# Editing a nanobody against a putative quinol monooxygenase

Target, a putative quinol monooxygenase from Gammaproteobacteria: MSEINVIATLHVVEYAKSEVKAQMKKLVTLSRAEAGCLRYDFYQIDTVGLPGIKNTGGDFTVIESWKNSNALKSHSESDHFTAFISHFSDAEMEITLQIIEKV

Starting nanobody: QVQLQESGGGLVQAGGSLRLSCAASRSDGIIWSMNWYRQPPGMQRELVATIALDDDIDYADSVKGRFTISRDRARNTVYLQMNSLKPEDTGVYYCNAIFFFPRRGREGDYWGQGTQVTVSS

Predicted complex (target, then binder):
């Protein structure tokens, strides 16, 4: 079994950004306490960027690492993840996911 | 709407080989697992092989050592290499995929139409 690495990118309407930050603090704390969570780090995406570097879009990123598929599945079913998802409407927050592998 | 498309079935003599493919359409979900089931004539559908997101693999005892499941993540495609085929391997082989959709917070369970495998004596 190999660990699962995830990049979640959040697109959030302006008026909901402060609430996303507040709710994400709870999600981060509880997710880091899960068995099998190796990493759960929340970032705000810098819209200023660097000269010559194209901004890829999005407002926030979560970088996650999980021991295995079962750990990620348990996270997806957890009360704290479900509470975070249900707190925001589809109009307020979109999430995209990438599963990534070290090469 | 996720679509699964199977191919590779057919008629083969005992001792022969076949390679099944199942391609899943692109979606905004994560594939938790891709699975092969089979339904022998007049019998219930049974699990043959599974491959999880973390590449954990399991086989039915009846096919261990003869069948190999593999995956091409870039193409969202799972394969079943079937070697040393026996008449008892005859049946309809189904692809199954379990998706998780993060914004919906739930799983989706999807099935292909099936592909016939017939192993003659």
């Amino acid at each position: 079994m190999s660990e699962i690495n995830v990049i979640a990118t959040l697109h959030v309407v302006e008026y909901a950004k402060s609430e996303v930050k507040a709710q994400m603090k709870k999600l981060v704390t509880l997710s880091r306490a899960e068995a099998g969570c190796l990493r759960y780090d929340f970032y705000q995406i810098d819209t200023v960027g660097l000269p010559g570097i194209k901004n890829t879009g999005g407002d926030f990123t979560v970088i996650e690492s999980w021991k295995n598929s079962n750990a990620l599945k348990s996270h997806s079913e957890s009360d704290h993840f479900t509470a975070f998802i249900s707190h925001f409407s589809d109009a307020e927050m979109e999430i995209t996911l990438q599963i990534i592998e070290k090469v | 709407q996720v679509q699964l498309q199977e191919s590779g079935g057919g008629l083969v003599q005992a001792g022969g080989s076949l390679r099944l493919s199942c391609a899943a359409s692109r979606s905004d979900g994560i594939i938790w697992s891709m699975n092969w089931y089979r339904q022998p004539p007049g019998m219930q559908r049974e699990l043959v092989a599974t491959i999880a997101l973390d590449d954990d693999i399991d086989y039915a005892d009846s096919v261990k050592g003869r069948f190999t499941i593999s995956r091409d993540r870039a193409r969202n495609t799972v394969y079943l290499q079937m070697n040393s085929l026996k008449p008892e391997d005859t049946g309809v082989y189904y692809c199954n995929a379990i998706f998780f959709f993060p914004r919906r917070g739930r799983e989706g369970d999807y099935w292909g139409q099936g592909t016939q495998v017939t192993v003659s004596s």

The target site combines helical residues from Ser69 to Ile85, largely hydrophobic strand residues such as Ile4, Ile95, Leu97 and Ile99, and nearby loops, including the N-terminus. Numbering runs sequentially along each chain, not by an antibody scheme. Every structure and outcome here is a computed view of the interface, not a laboratory measurement. Each variant edits the parent, the best binder so far.

## Asp54→Glu

How would binding shift if the binder took on Asp54→Glu?

Prediction: It would likely weaken. This CDR2 edit keeps the negative charge and lengthens the side chain. Neither design has a reliable pose, so contacts cannot explain the difference.

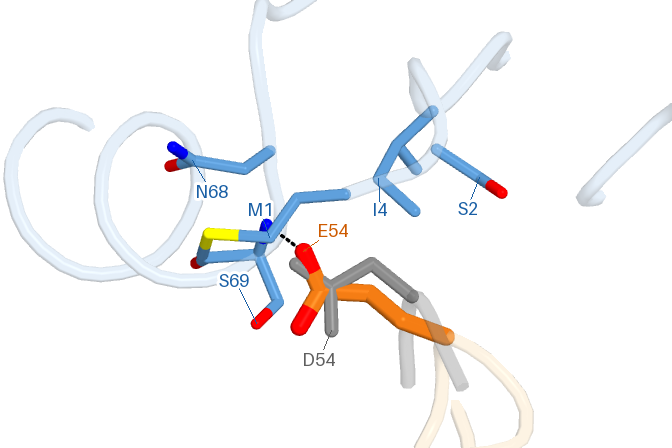
Asp54→Glu, old side chain gray and new orange, with target Met1, Ser2, Ile4, Asn68 and Ser69 in blue. Here and below, any dashes link polar atoms that lie close in one sampled model; the description keeps to bonds found in a majority of the models.

## Phe100→Tyr + Gly105→Asn

Is Phe100→Tyr + Gly105→Asn worth pursuing?

Prediction: Yes, it is expected to bind far better, and it becomes the parent. The binder now settles into a defined pose. In CDR3, Tyr100 rests against target Ser76, while Asn105 hydrogen-bonds to that serine's backbone and lies against target Phe81. Asparagine offers an amide that glycine lacks, which may help anchor the loop, but neither edit is tested alone.

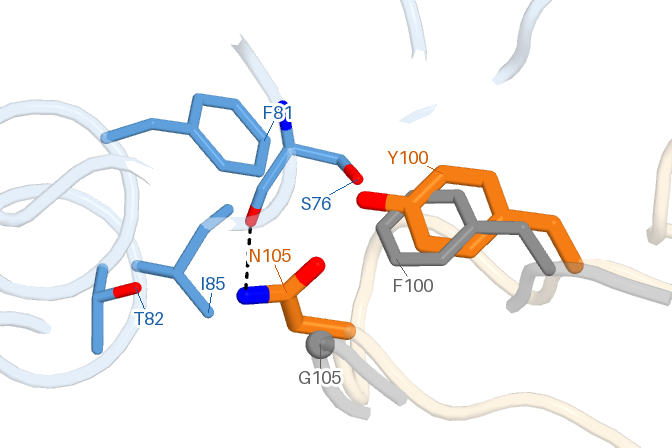
Phe100→Tyr + Gly105→Asn with target Ser76, Phe81, Thr82 and Ile85.

## Asp56→Ile + Tyr100→Arg + Glu107→Ile

For binding, is Asp56→Ile + Tyr100→Arg + Glu107→Ile an upgrade or a downgrade?

Prediction: A steep downgrade, with no dependable pose. In the parent, Asp56 meets target Met1, Tyr100 meets target Ser76, and Glu107 forms a salt bridge with target Lys73. Removing two acids and adding arginine may suit the lysine's surroundings poorly, though the effects cannot be separated.

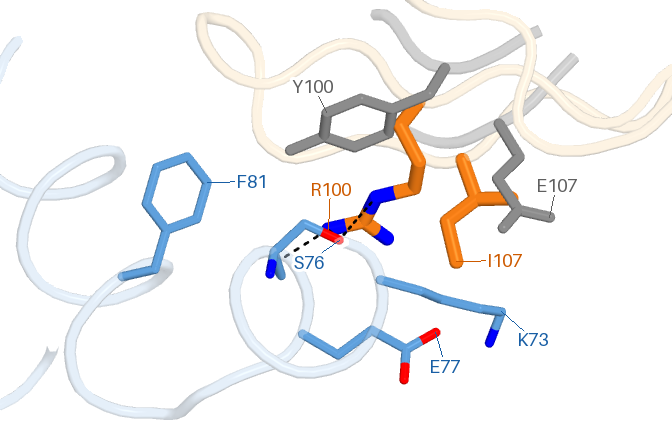
Tyr100→Arg and Glu107→Ile with target Lys73, Ser76, Glu77 and Phe81.

## Ala52→Leu + Asn105→Gly

Does the Ala52→Leu + Asn105→Gly variant lose affinity?

Prediction: Yes, modelled affinity drops sharply, and the placement becomes uncertain. Glycine removes the side chain that reaches target Ser76 and Phe81, while leucine adds bulk where Ala52 only grazes target Ser69. Either could be responsible.

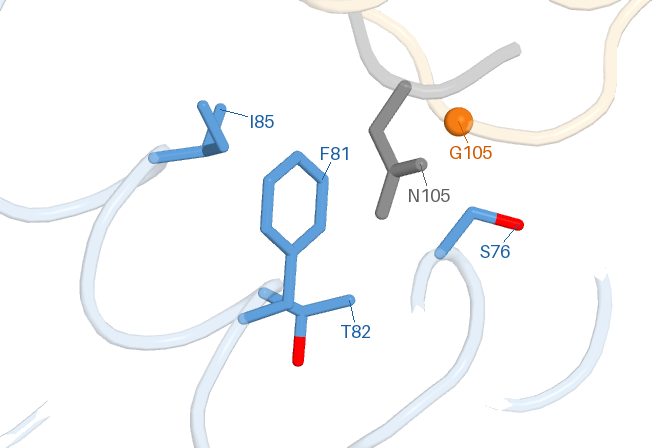
Asn105→Gly with target Ser76, Phe81, Thr82 and Ile85.

## Trp32→Gln

Does Trp32→Gln hurt binding?

Prediction: Yes, severely. The parent's Trp32, in CDR1, lies against target Leu72 and Lys73, whereas the variant cannot be placed reliably. Flexible, polar glutamine is probably a poor substitute for a ring covering leucine and the hydrocarbon stem of lysine.

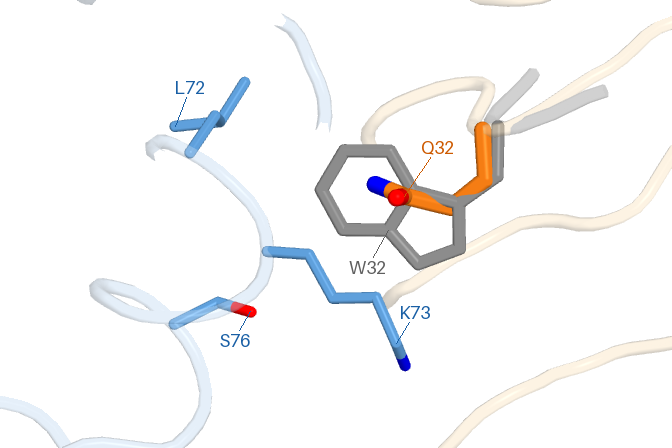
Trp32→Gln with target Leu72, Lys73 and Ser76.

## Asp56→Tyr + Pro102→Thr + Arg103→Thr

Is Asp56→Tyr + Pro102→Thr + Arg103→Thr something I'd regret ordering?

Prediction: Probably; computed binding gets much worse, and no clear pose remains. The parent's Arg103 hydrogen-bonds to the backbones of target Ile85, Phe88, Ser89 and Met93, pairs with Asp90, and leans on Met93 and Ile95. Short, neutral threonine seems unlikely to replace that network. The other edits also alter residues touching target Met1 and Leu97, so the cause is not isolated.

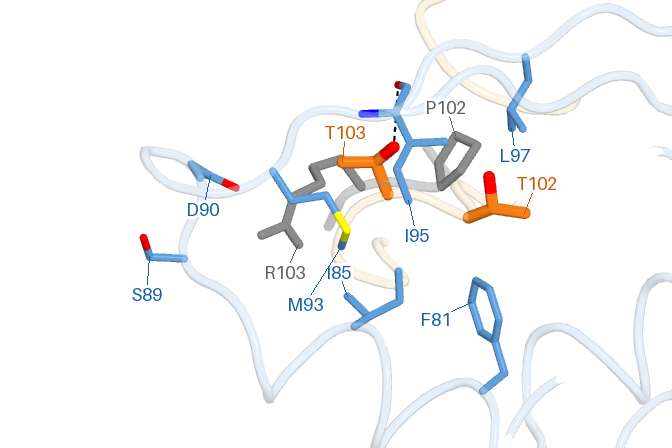
Pro102→Thr and Arg103→Thr with target Ile85, Asp90, Met93, Ile95 and Leu97.

## Leu53→Phe

How would binding shift with Leu53→Phe?

Prediction: It would likely weaken greatly. Leu53, in CDR2, sits against target Ile4, and with phenylalanine the pose is unresolved. Both side chains are hydrophobic, which suggests that size and shape matter here.

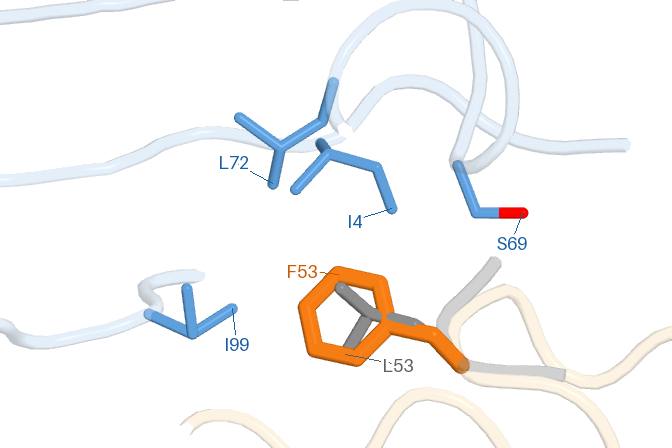
Leu53→Phe with target Ile4, Ser69, Leu72 and Ile99.

## Leu53→His + Asp54→Phe + Arg103→Leu

Is Leu53→His + Asp54→Phe + Arg103→Leu worth pursuing?

Prediction: No, it is expected to bind far worse and lacks a trustworthy pose. It replaces the leucine touching target Ile4, the aspartate hydrogen-bonded to target Ser2 and Ser69, and the arginine paired with target Asp90. Any of these losses could matter.

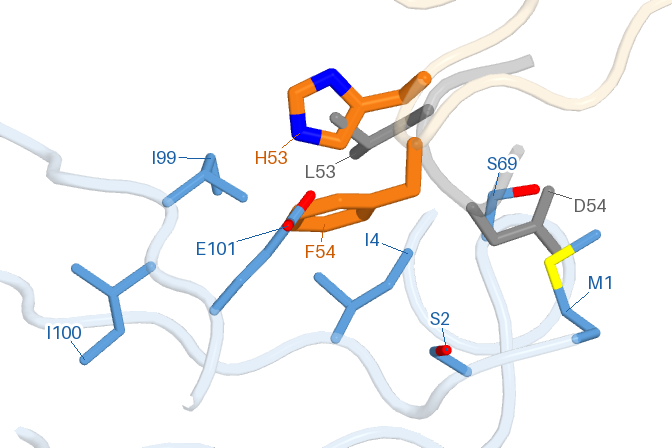
Leu53→His and Asp54→Phe with target Met1, Ser2, Ile4, Ser69 and Ile99.

## Asp55→Asn

For binding, is Asp55→Asn an upgrade or a downgrade?

Prediction: Neither; it is a sideways move, and the parent stays. Asp55 only brushes target Ser2, and Asn55 brushes target Ser2 and Glu101. The binder's framework Arg73 also gains contact with Glu101. The charge at position 55 appears to matter little.

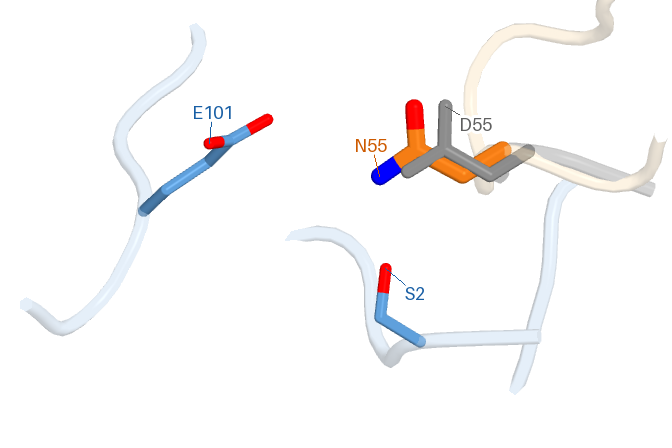
Asp55→Asn with target Ser2 and Glu101.

## Ile30→Leu + Leu53→Asp + Arg103→Thr

Does the Ile30→Leu + Leu53→Asp + Arg103→Thr variant lose affinity?

Prediction: Yes, a large loss is expected, with no settled pose. The edits reshape the side chain touching target Leu97 and Ile99, put a charge beside hydrophobic target Ile4, and remove the binder's Arg103 network. Their individual costs are unknown.

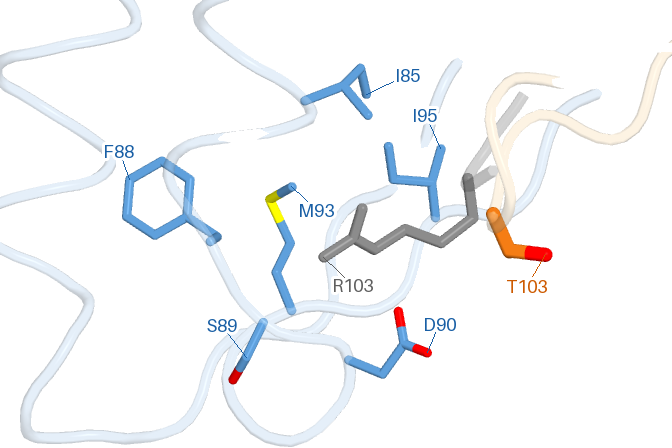
Arg103→Thr, laid onto the parent's pose, with target Ile85, Phe88, Ser89, Asp90, Met93 and Ile95.

## Asp54→Leu

Does Asp54→Leu hurt binding?

Prediction: Yes, badly, and the pose becomes unreliable. Asp54 nestles among target Met1, Ile4, Asn68 and Ser69. Its backbone hydrogen-bonds to Ser2 and Ser69, and its side chain to Ser69. Leucine is similar in size but cannot make side-chain hydrogen bonds. Since glutamate also fares worse in the starting design, this spot seems to need something both short and polar.

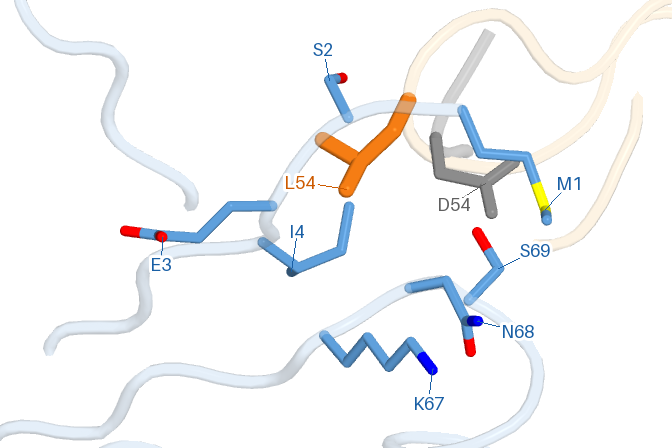
Asp54→Leu, laid onto the parent's pose, with target Met1, Ser2, Ile4, Asn68 and Ser69.

## Ala52→Glu

Would I regret ordering Ala52→Glu?

Prediction: No, modelled binding improves, and this variant becomes the parent. Where alanine skims target Ser69, glutamate reaches target Lys73 and forms a salt bridge, a plausible source of the gain. Binder Arg73 also comes to rest against target Glu101.

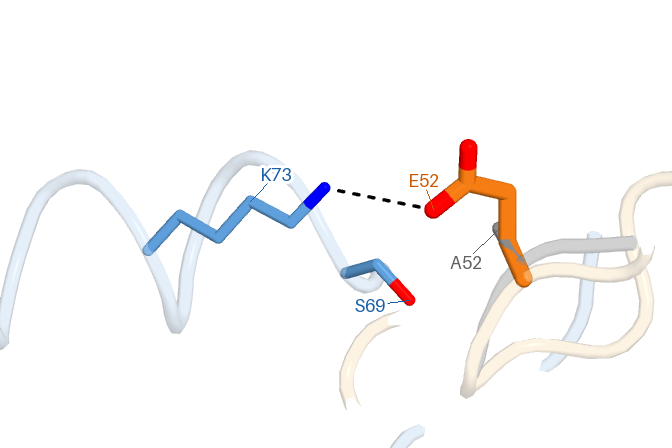
Ala52→Glu with target Ser69 and Lys73.

## Pro102→Val

How would binding shift if the binder took on Pro102→Val?

Prediction: It would probably strengthen, and the edit is carried forward. Proline contacts target Leu97, while valine contacts both Ile95 and Leu97. Its branched side chain may cover this hydrophobic strand better, even though binder Arg103 loses its packing against target Met93.

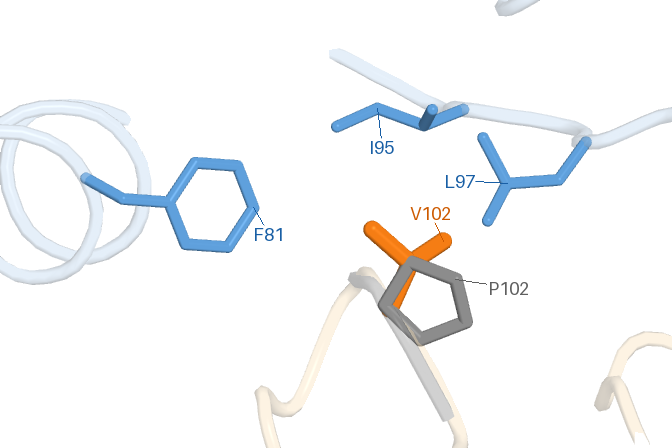
Pro102→Val with target Phe81, Ile95 and Leu97.

## Trp32→Phe

Is the Trp32→Phe variant worth pursuing?

Prediction: No, it is expected to bind far worse, with no convincing pose. In this parent, the smaller ring apparently cannot stand in for tryptophan against target Leu72 and Lys73.

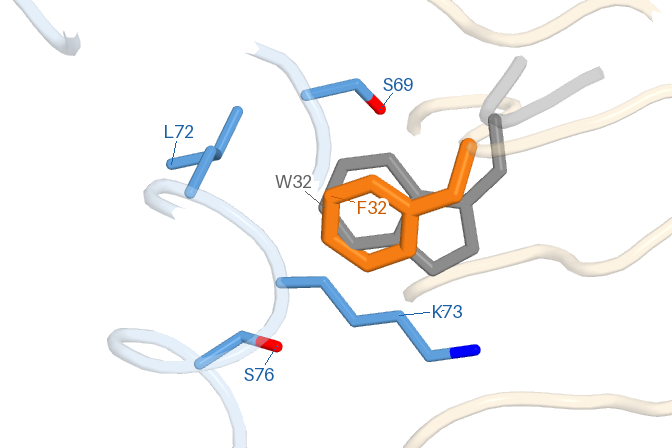
Trp32→Phe with target Ser69, Leu72, Lys73 and Ser76.

## Glu107→Tyr

For binding, is Glu107→Tyr an upgrade or a downgrade?

Prediction: Neither, so the parent stays. Glu107 pairs with target Lys73 but also sits near the like charge of target Glu77. Tyrosine gives up both and hydrogen-bonds to target Ser76. Elsewhere, Trp32 gains contact with target Ser69, Tyr100 reaches target Leu97, and Asp55 hydrogen-bonds to target Ser2. These gains may roughly offset the lost salt bridge.

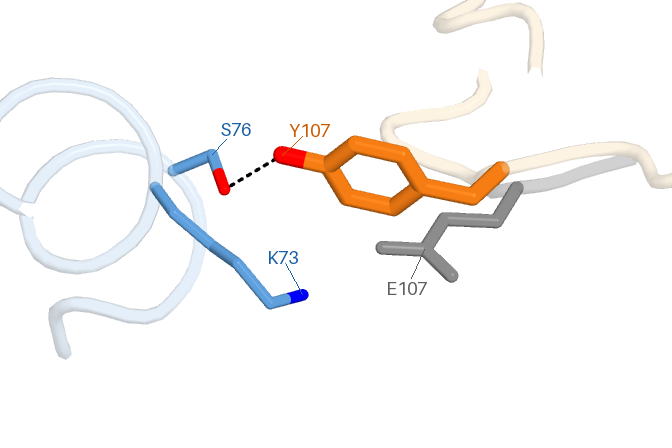
Glu107→Tyr with target Lys73 and Ser76.

## Trp32→Phe + Arg106→Lys + Glu107→Tyr

Does the Trp32→Phe + Arg106→Lys + Glu107→Tyr variant lose affinity?

Prediction: No, it gains modelled affinity and becomes the parent. Phe32 keeps tryptophan's contacts with target Leu72 and Lys73 and adds Ser69. Tyr107 again trades the salt bridge for a hydrogen bond to target Ser76, while Asp55 bonds to target Ser2 and Tyr100 reaches target Leu97. Neither arginine nor lysine at 106 touches the target consistently.

An edit that is very costly alone thus belongs to a favorable combination. Tyr107 may help the smaller ring fit, or Lys106 may act indirectly; the contacts do not settle it.

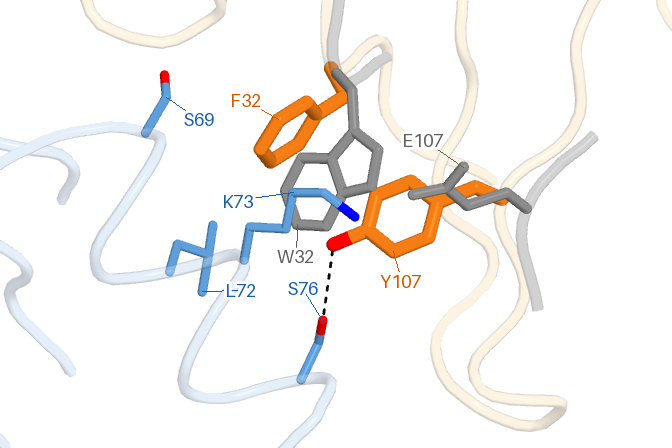
Trp32→Phe and Glu107→Tyr with target Ser69, Leu72, Lys73 and Ser76.

## Ile30→Met + Glu52→His + Tyr100→Trp

Does Ile30→Met + Glu52→His + Tyr100→Trp hurt binding?

Prediction: Yes, computed binding is worse, and the parent stays. Met30 keeps target Ile99 but loses Leu97. In this parent Glu52 only grazes target Ser69, as does histidine. Trp100 adds target Leu72 and Phe81 to its contacts, and Leu53's backbone gains a hydrogen bond to target Ser69. Added contacts need not mean a better fit, and which edit is costly remains unclear.

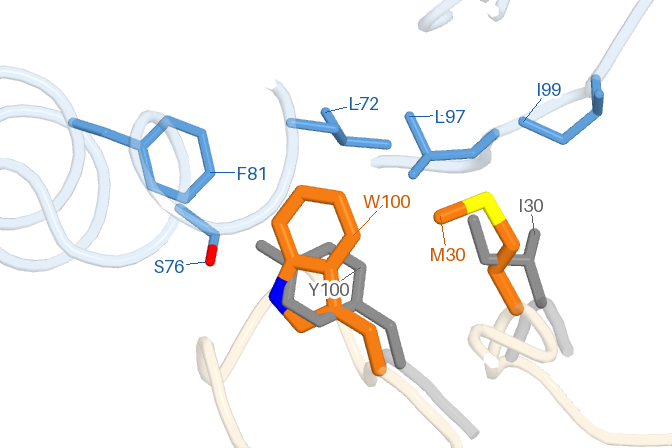
Ile30→Met and Tyr100→Trp with target Leu72, Ser76, Phe81, Leu97 and Ile99.

## Trp32→Phe + Ala52→Glu + Phe100→Tyr + Pro102→Val + Gly105→Asn + Arg106→Lys + Glu107→Tyr

The best design overall carries these edits. It has a confidently modelled interface and is predicted to bind far better than the start.

Final sequence: QVQLQESGGGLVQAGGSLRLSCAASRSDGIIFSMNWYRQPPGMQRELVATIELDDDIDYADSVKGRFTISRDRARNTVYLQMNSLKPEDTGVYYCNAIFYFVRRNKYGDYWGQGTQVTVSS

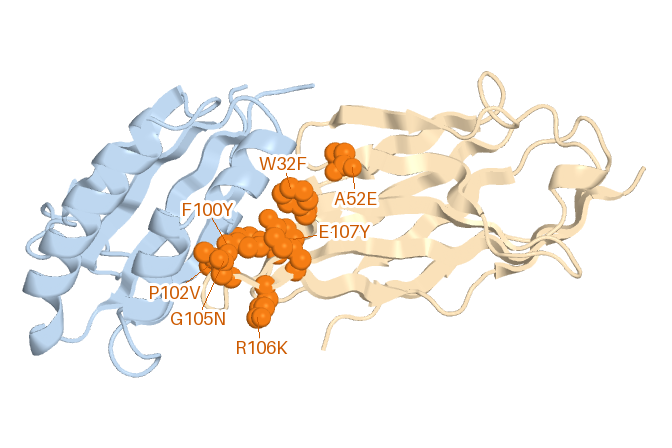
The final complex, target pale blue and binder pale orange, with side chains that differ from the start as orange spheres.

What does this target want from a binder?

The predictions favor two polar anchors: Asp54 between the target's N-terminus and Ser69, and Arg103 reaching target Asp90 and the surrounding backbone, although Arg103 is never edited alone. Along the target's hydrophobic strands, they favor branched aliphatic side chains at binder Ile30, Leu53 and Val102. Against the helical surface, they favor an aromatic ring at binder position 32, with Tyr100 and the hydrogen-bonding Asn105 beside target Ser76. Glu52 helps when introduced, but its salt bridge is absent from the final interface. Binder positions 55 and 107 tolerate the single edits tried.

The predictions argue against leucine at binder position 54, phenylalanine at 53, glutamine at 32, and the tested combinations that remove Arg103 or Asn105. The ring at 32 depends on context: phenylalanine is favored here only in the company of Lys106 and Tyr107.